A surface rich in lysine and arginine poses an awkward chemical problem for a binder. These long, flexible side chains are already well solvated, so pairing them with carboxylates may barely repay the cost of displacing water. The site considered here, on a DUF72 domain-containing protein, mixes such basic residues with aromatic rings, prolines and methionine, so a partner has to accommodate both charge and nonpolar shape.

The target sequence was: MDVRIGISGWTYKPWRGSFYPPGLPQRSELGYVAERMNSVEINGSFYSLQRRSSFETWAASVPADFIFAVKGGRFITHMKKLNDIAVPLANFYASGVLALGPRLGPFLWQLPPTLGFDAARMTAFFDQLPRTAGEAAAVAAGHDARVPEDHALTSTAHPDQRLRHTVEVRHETFRDPAFYALLRRHDVGLVIADNPGKWPIIEELTTDFTYVRLHGHEELYASGYSDESLDAWAEKVRGWLAQGQDVYVYCDNDIKVRAPYDAMGLLARVQGERAATT

The starting design, a 92-residue minibinder, was: SFGLADEPLLTDEEKEIVVEENKKIMKELEIYVKKNAEPEETEEDIKDKETFLYYITAEYLINKILFERTGDKDFLEDIIEIIEEIIEFFMQ

In silico complex, binder last:
Amino acid sequence: MDVRIGISGWTYKPWRGSFYPPGLPQRSELGYVAERMNSVEINGSFYSLQRRSSFETWAASVPADFIFAVKGGRFITHMKKLNDIAVPLANFYASGVLALGPRLGPFLWQLPPTLGFDAARMTAFFDQLPRTAGEAAAVAAGHDARVPEDHALTSTAHPDQRLRHTVEVRHETFRDPAFYALLRRHDVGLVIADNPGKWPIIEELTTDFTYVRLHGHEELYASGYSDESLDAWAEKVRGWLAQGQDVYVYCDNDIKVRAPYDAMGLLARVQGERAATT
Amino acid sequence: SFGLADEPLLTDEEKEIVVEENKKIMKELEIYVKKNAEPEETEEDIKDKETFLYYITAEYLINKILFERTGDKDFLEDIIEIIEEIIEFFMQ
């Protein structure tokens, strides 16, 4: 299957008693999601280094063919603004992402709105990104005490496993052919981020996969996608698949409990399944 | 090494202001986080939340000072994003 559609994060209080049935334990929420869609974007990793045991638990909670995208740490992208990140990257990879094994999907590097395009900065960043799980293990070996040695994961059973990277930009200076050429040269994706006009929407294919984030069409992080909008997005996804792209789509409109329904609705459309009438 | 010491745009006096104001904010946030901890959350989970909040509120204060000093709306845009990230964090 070359299409992965799901949600960004899964631990949201408003979903309990609505999307999640009443009484579903929090520890069972990921399994419940994995029965209904084939991927999630881990977003807890944006806020803090996650623990190795968390990645192990997440991998154990889903089917073998399930895929986790992983959001890069806010410390790397927003606080450091990509400067002096060798040790932060080492800590990120040592924290336990490699425990996801074959379920490990693309890394999402979301950039802050005030970080404009600088070719040297982006080149230096892309040069540090590991392109295989073996390279990620080597990067992880440079971790510091923020990841204690007895909790660090600096090895992989899958050293040749390809690691994919994509960048979500929020500054208008990234609308630049020089940036698209740089992405193609480094084999890095450009996130297509639907939003209500707050940030640039750039539909440039720069690698062999397409990564889409659906932030809400009318109301950022909140509004649902109409049947007409989901039909249009499904047509785009089918078009990218026909161009030989693997496609990753994550719904991030979680506040009004729309993301899981929009993700399921989009997945059903792309797989050609009819809505159940009975 | 995370921290304010590495912020090249602030004076030493401005860095002191950030430290003192962040202590005040963090007193309230730490109380809130502990009060609202889920039963499954460990001491490490709570510490991770507090660490995130410490750094994001410091970043808020840095941008606030820079906006007040310069009038550059880019710092105001960063503040808005930081506030939205904090709200999203607490919705989880």

The binder met the target mainly through its second and third helices, with further contacts from its loops. Each trial introduced a substitution into the parent sequence, meaning the best design up to that point, and was compared with it. All structures and effects on binding described here were computed, and are best read as informed estimates rather than measurements.

## Trial 1: E81D

E81, in the binder's third helix, rested against target P113 and formed a salt bridge with target R170. With E81D in place, the binder was predicted to match the parent sequence, which was retained. Aspartate, shorter by one methylene group, kept the P113 contact but no longer paired with R170, suggesting that this salt bridge contributed little net stability.

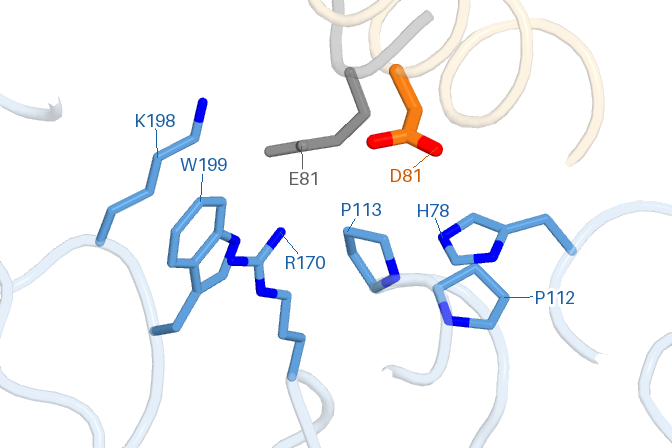
E81D is shown near target P113 and R170, with the old side chain in gray, the new one in orange and target residues in blue. Each close-up shows one of several predicted models, with close polar atoms joined by dashes; the text follows the consensus of the predictions, so the two can differ.

## Trial 2: E81F

E81F replaced the same glutamate, the partner of target P113 and R170, with an uncharged aromatic residue. The binder bearing it was expected to perform like the parent sequence, and it was not adopted. The ring lay against target H78, P113, R170 and W199. Broader packing may have offset the lost charge pair, or neither may have mattered much.

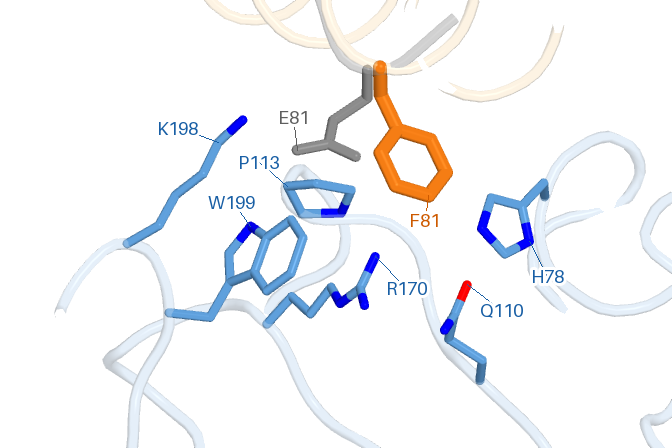
E81F is shown among target H78, P113, R170 and W199.

## Trial 3: E44N

In the binder's second helix, E44 lay alongside target R51 and formed a salt bridge with it. Computed binding after E44N was on par with that of the parent sequence, so glutamate stayed. The neutral asparagine still contacted R51, without the ionic interaction. Binder D45 and D48 also paired with this arginine in the parent sequence, which probably made the charge at position 44 dispensable.

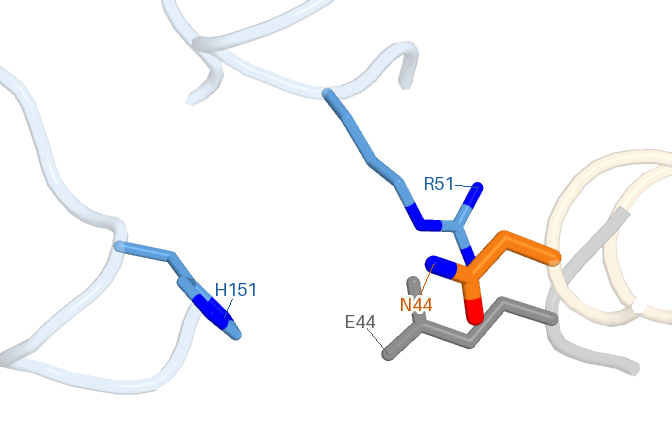
E44N is shown beside target R51 and H151.

## Trial 4: E81H

E81H placed an imidazole ring where the binder's glutamate had engaged target P113 and R170. In our computational screen, it was predicted to leave binding unchanged and was set aside. Histidine preserved only the P113 contact. That contact was common to every residue tried here, whereas the negative charge appeared optional.

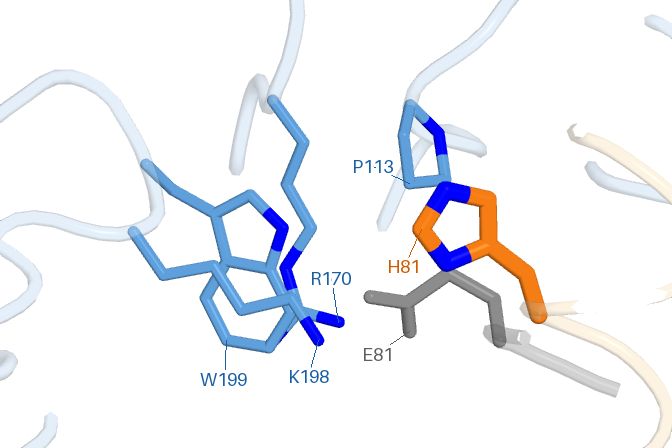
E81H is shown with target P113, R170, K198 and W199.

## Trial 5: E44Q

E44Q preserved the length of the binder side chain that paired with target R51, but converted its carboxylate to an amide. In terms of predicted binding, this was neither a gain nor a loss, and the parent sequence stood. Glutamine only grazed R51, supporting the inference that neither charge nor close packing was needed at this position.

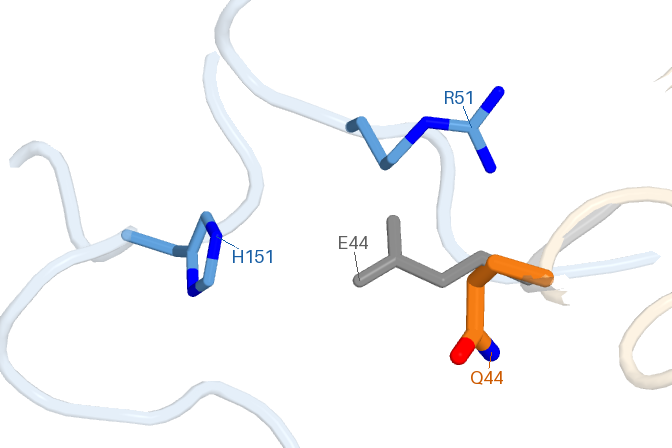
E44Q is shown next to target R51 and H151.

## Trial 6: Y55E

Y55, in the binder's second helix, leaned on target M79, and Y55E exchanged its ring for an acidic side chain. The modelled interface was plausibly as stable as before, and tyrosine was retained. Glutamate made only glancing contact with M79. Although methionine generally suits an aromatic neighbour better than a charged one, that packing apparently counted for little in this background.

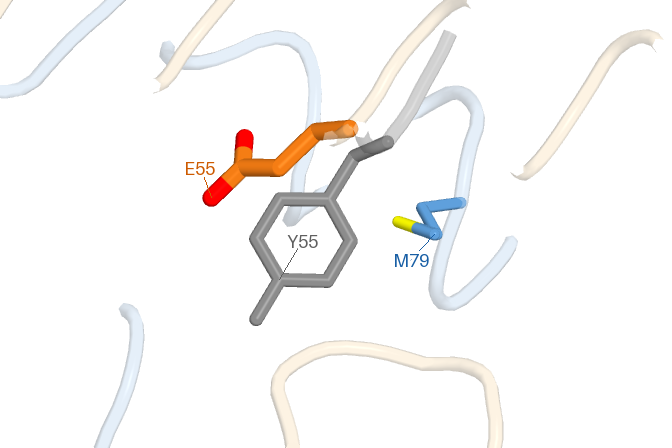
Y55E is shown opposite target M79.

## Trial 7: E85D

E85, in the binder's third helix, lay against target F46 and R74 and formed a salt bridge with the latter. With E85D in place, the binder was predicted to outperform the parent sequence, and the substitution was carried forward. Aspartate kept the F46 contact and the salt bridge but no longer packed along R74, while binder E88 gained a hydrogen bond to target Y12. The shorter acid may have satisfied the arginine with less loss of flexibility, or allowed the helix to settle more favourably.

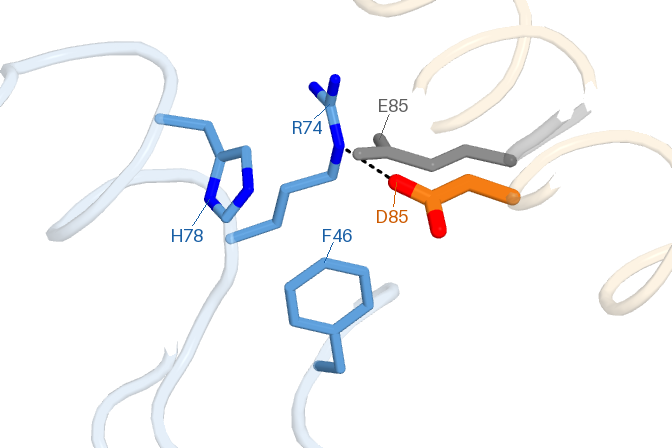
E85D is shown with target F46, R74 and H78.

## Trial 8: D74E

D74E lengthened an acidic residue of the binder's third helix that sat against target T114. The binder bearing it performed like the parent sequence in the predictions, and aspartate remained. Glutamate scarcely reached T114. Elsewhere, binder E81 lost its salt bridge to target R170, binder E88 its hydrogen bond to target Y12, and binder M91 its backbone hydrogen bond to target K13. The contacts did not explain why these losses carried no evident cost.

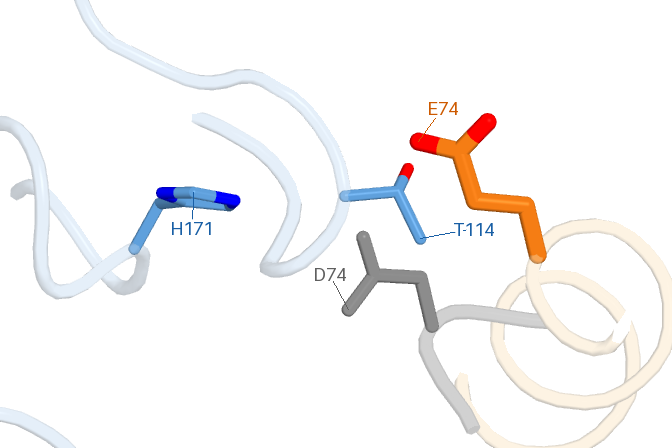
D74E is shown near target T114 and H171.

## Trial 9: F89P

Near the end of the binder's third helix, F89 packed against target Y47. Predicted binding after F89P was far worse than that of the parent sequence, and the variant was discarded. It could not be placed reliably on the target, so no new contacts could be assigned. Proline removed the aromatic ring and also lacks the amide hydrogen needed for helical hydrogen bonding. Lost packing, a distorted helix or both could have been responsible.

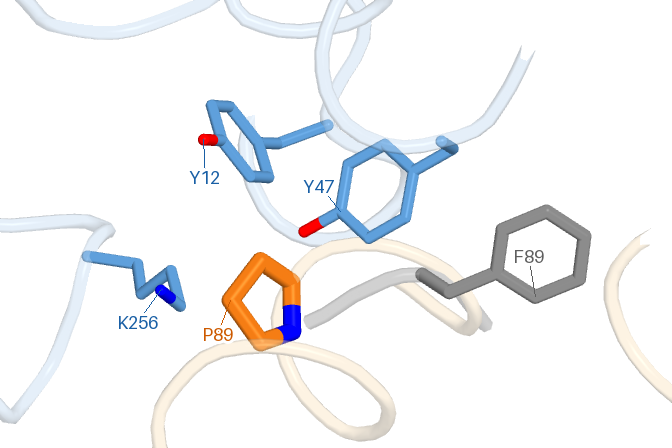
F89P is shown near target Y12, Y47 and K256, with the variant superimposed on the pose of the parent sequence.

## Trial 10: Q92T

The binder's C-terminal residue, Q92, rested on target Y12 and made a hydrogen bond through its backbone to target K13. In our computational screen, Q92T was predicted to weaken binding, so glutamine was kept. Threonine still touched Y12 but lacked the bond to K13. Binder E38 also lost its salt bridge to target R16, although binder E88 gained a hydrogen bond to target Y47. The shorter, β-branched side chain may have shifted the terminus into a less suitable position.

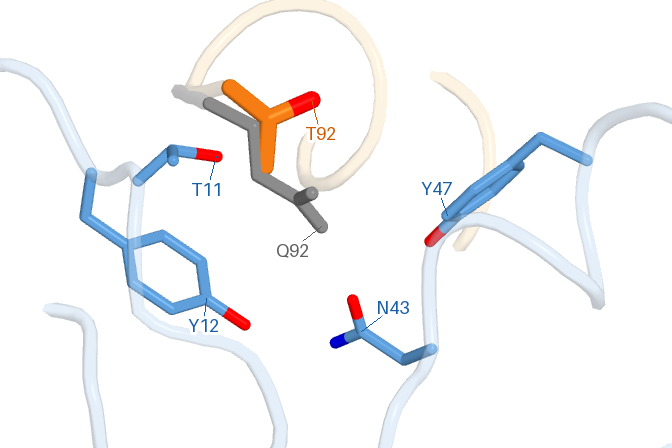
Q92T is shown among target T11, Y12, N43 and Y47.

## Trial 11: E81D

E81D was now introduced into a parent sequence carrying E85D, in which binder E81 contacted target P113 and R170 and formed a salt bridge with the arginine. In terms of predicted binding, it was an improvement, and the variant became the parent sequence. Aspartate again touched only P113. Binder E40 gained contact with target R27, and binder Y55 replaced binder E59 against target M79. Because the same substitution had been neutral in trial 1, its benefit appeared to depend on D85, one helical turn away. Shortening both acids may have let the binder seat itself differently.

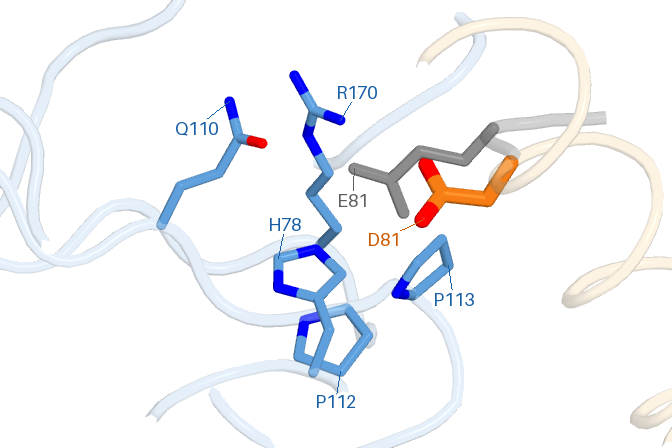
E81D is shown beside target H78, P113 and R170.

## Trial 12: D6Y

D6, in the binder's N-terminal loop, had no persistent contact with the target. After D6Y, the modelled interface was plausibly far more stable, and the substitution entered the parent sequence. Tyrosine lay against target K81, and the neighbouring binder residues engaged as well: the G3 backbone hydrogen-bonded to target K80, L4 packed against target M79, and A5 formed a main-chain hydrogen bond with the M79 backbone. Meanwhile, binder E38 lost its salt bridge to target R16, and binder E40 its contacts with target R27. An aromatic ring can cover the aliphatic stem of a lysine, and here it probably anchored the loop where its backbone could bond to the target.

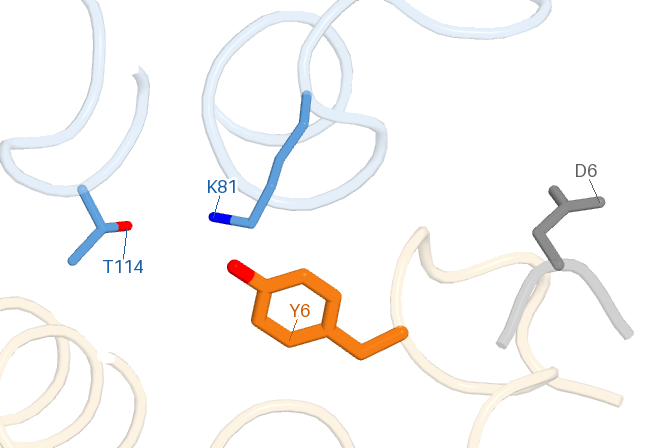
D6Y is shown near target K81 and T114, with the earlier binder superimposed on the new pose.

## Trial 13: T51N

T51N exchanged one small polar residue for another at a position in the binder's second helix that made no consistent target contact. With it in place, the binder was predicted to match the parent sequence, which was left unchanged. Asparagine found no steady partner either, so the position probably lay outside the working interface.

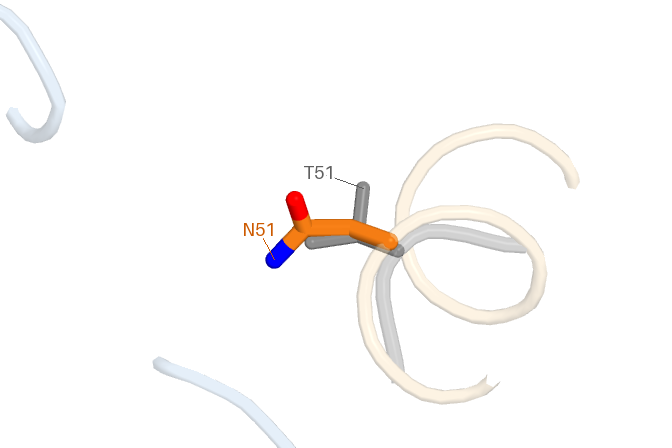
T51N is shown with no target residue close enough to be drawn.

## Trial 14: Y55F

Binder Y55 by now rested against target F75 as well as M79, and Y55F removed its hydroxyl group. The binder bearing this substitution was expected to perform like the parent sequence, so tyrosine stayed. Phenylalanine made the same contacts, implying that the hydroxyl added little.

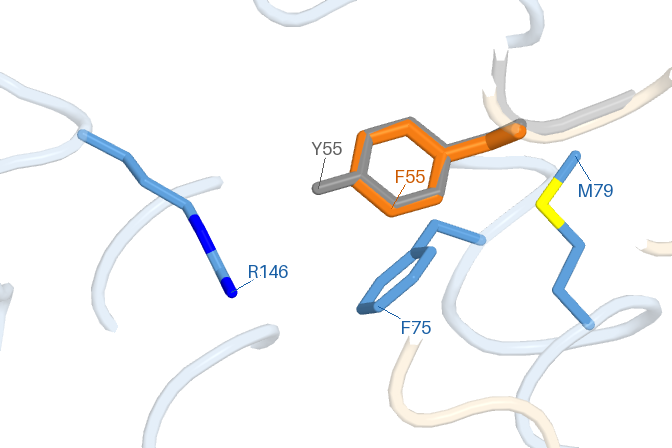
Y55F is shown with target F75, M79 and R146.

## What the predictions favoured

The best design combined D6Y + E81D + E85D. Its interface was modelled with confidence, and it was predicted to bind far better than the starting design.

Its sequence was: SFGLAYEPLLTDEEKEIVVEENKKIMKELEIYVKKNAEPEETEEDIKDKETFLYYITAEYLINKILFERTGDKDFLEDIIDIIEDIIEFFMQ

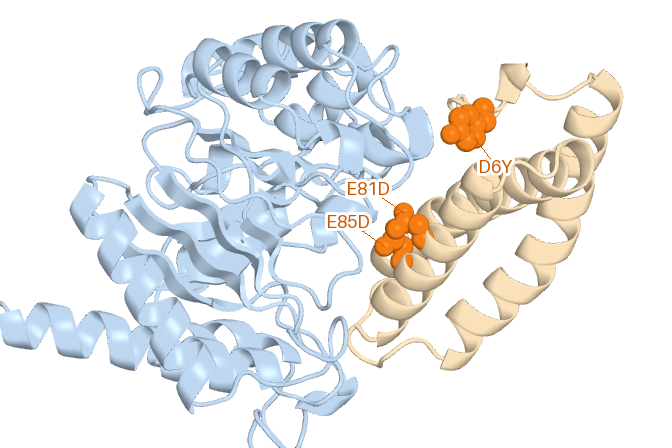
The whole final complex is shown with the target in pale blue, the binder in pale orange and the side chains of D6Y + E81D + E85D as orange spheres.

In this model, acidic residues met the target's basic ones: binder E38 paired with target K13, D45 and D48 with R51, E59 and D85 with R74, D78 with K81, and E84 with K198. Nonpolar packing came from binder F52 and F89 on target Y47, and binder L4, Y55 and I56 on target M79. Most of these positions were never varied, so their individual importance remained unknown.

The predictions most strongly favoured tyrosine at binder position 6, against target K81, with the adjoining loop bonded along target M79 and K80. They also favoured short acids in the binder's third helix: aspartate at 85, facing target F46 and R74, and, once that was present, aspartate at 81 against target P113. Preserving every salt bridge was unnecessary, and binder positions 44, 51, 55 and 74 tolerated the substitutions tried without benefit. Near the binder's C terminus, the predictions favoured keeping phenylalanine at 89 against target Y47 and glutamine at 92 against target Y12, and avoiding threonine at 92 and, above all, proline at 89.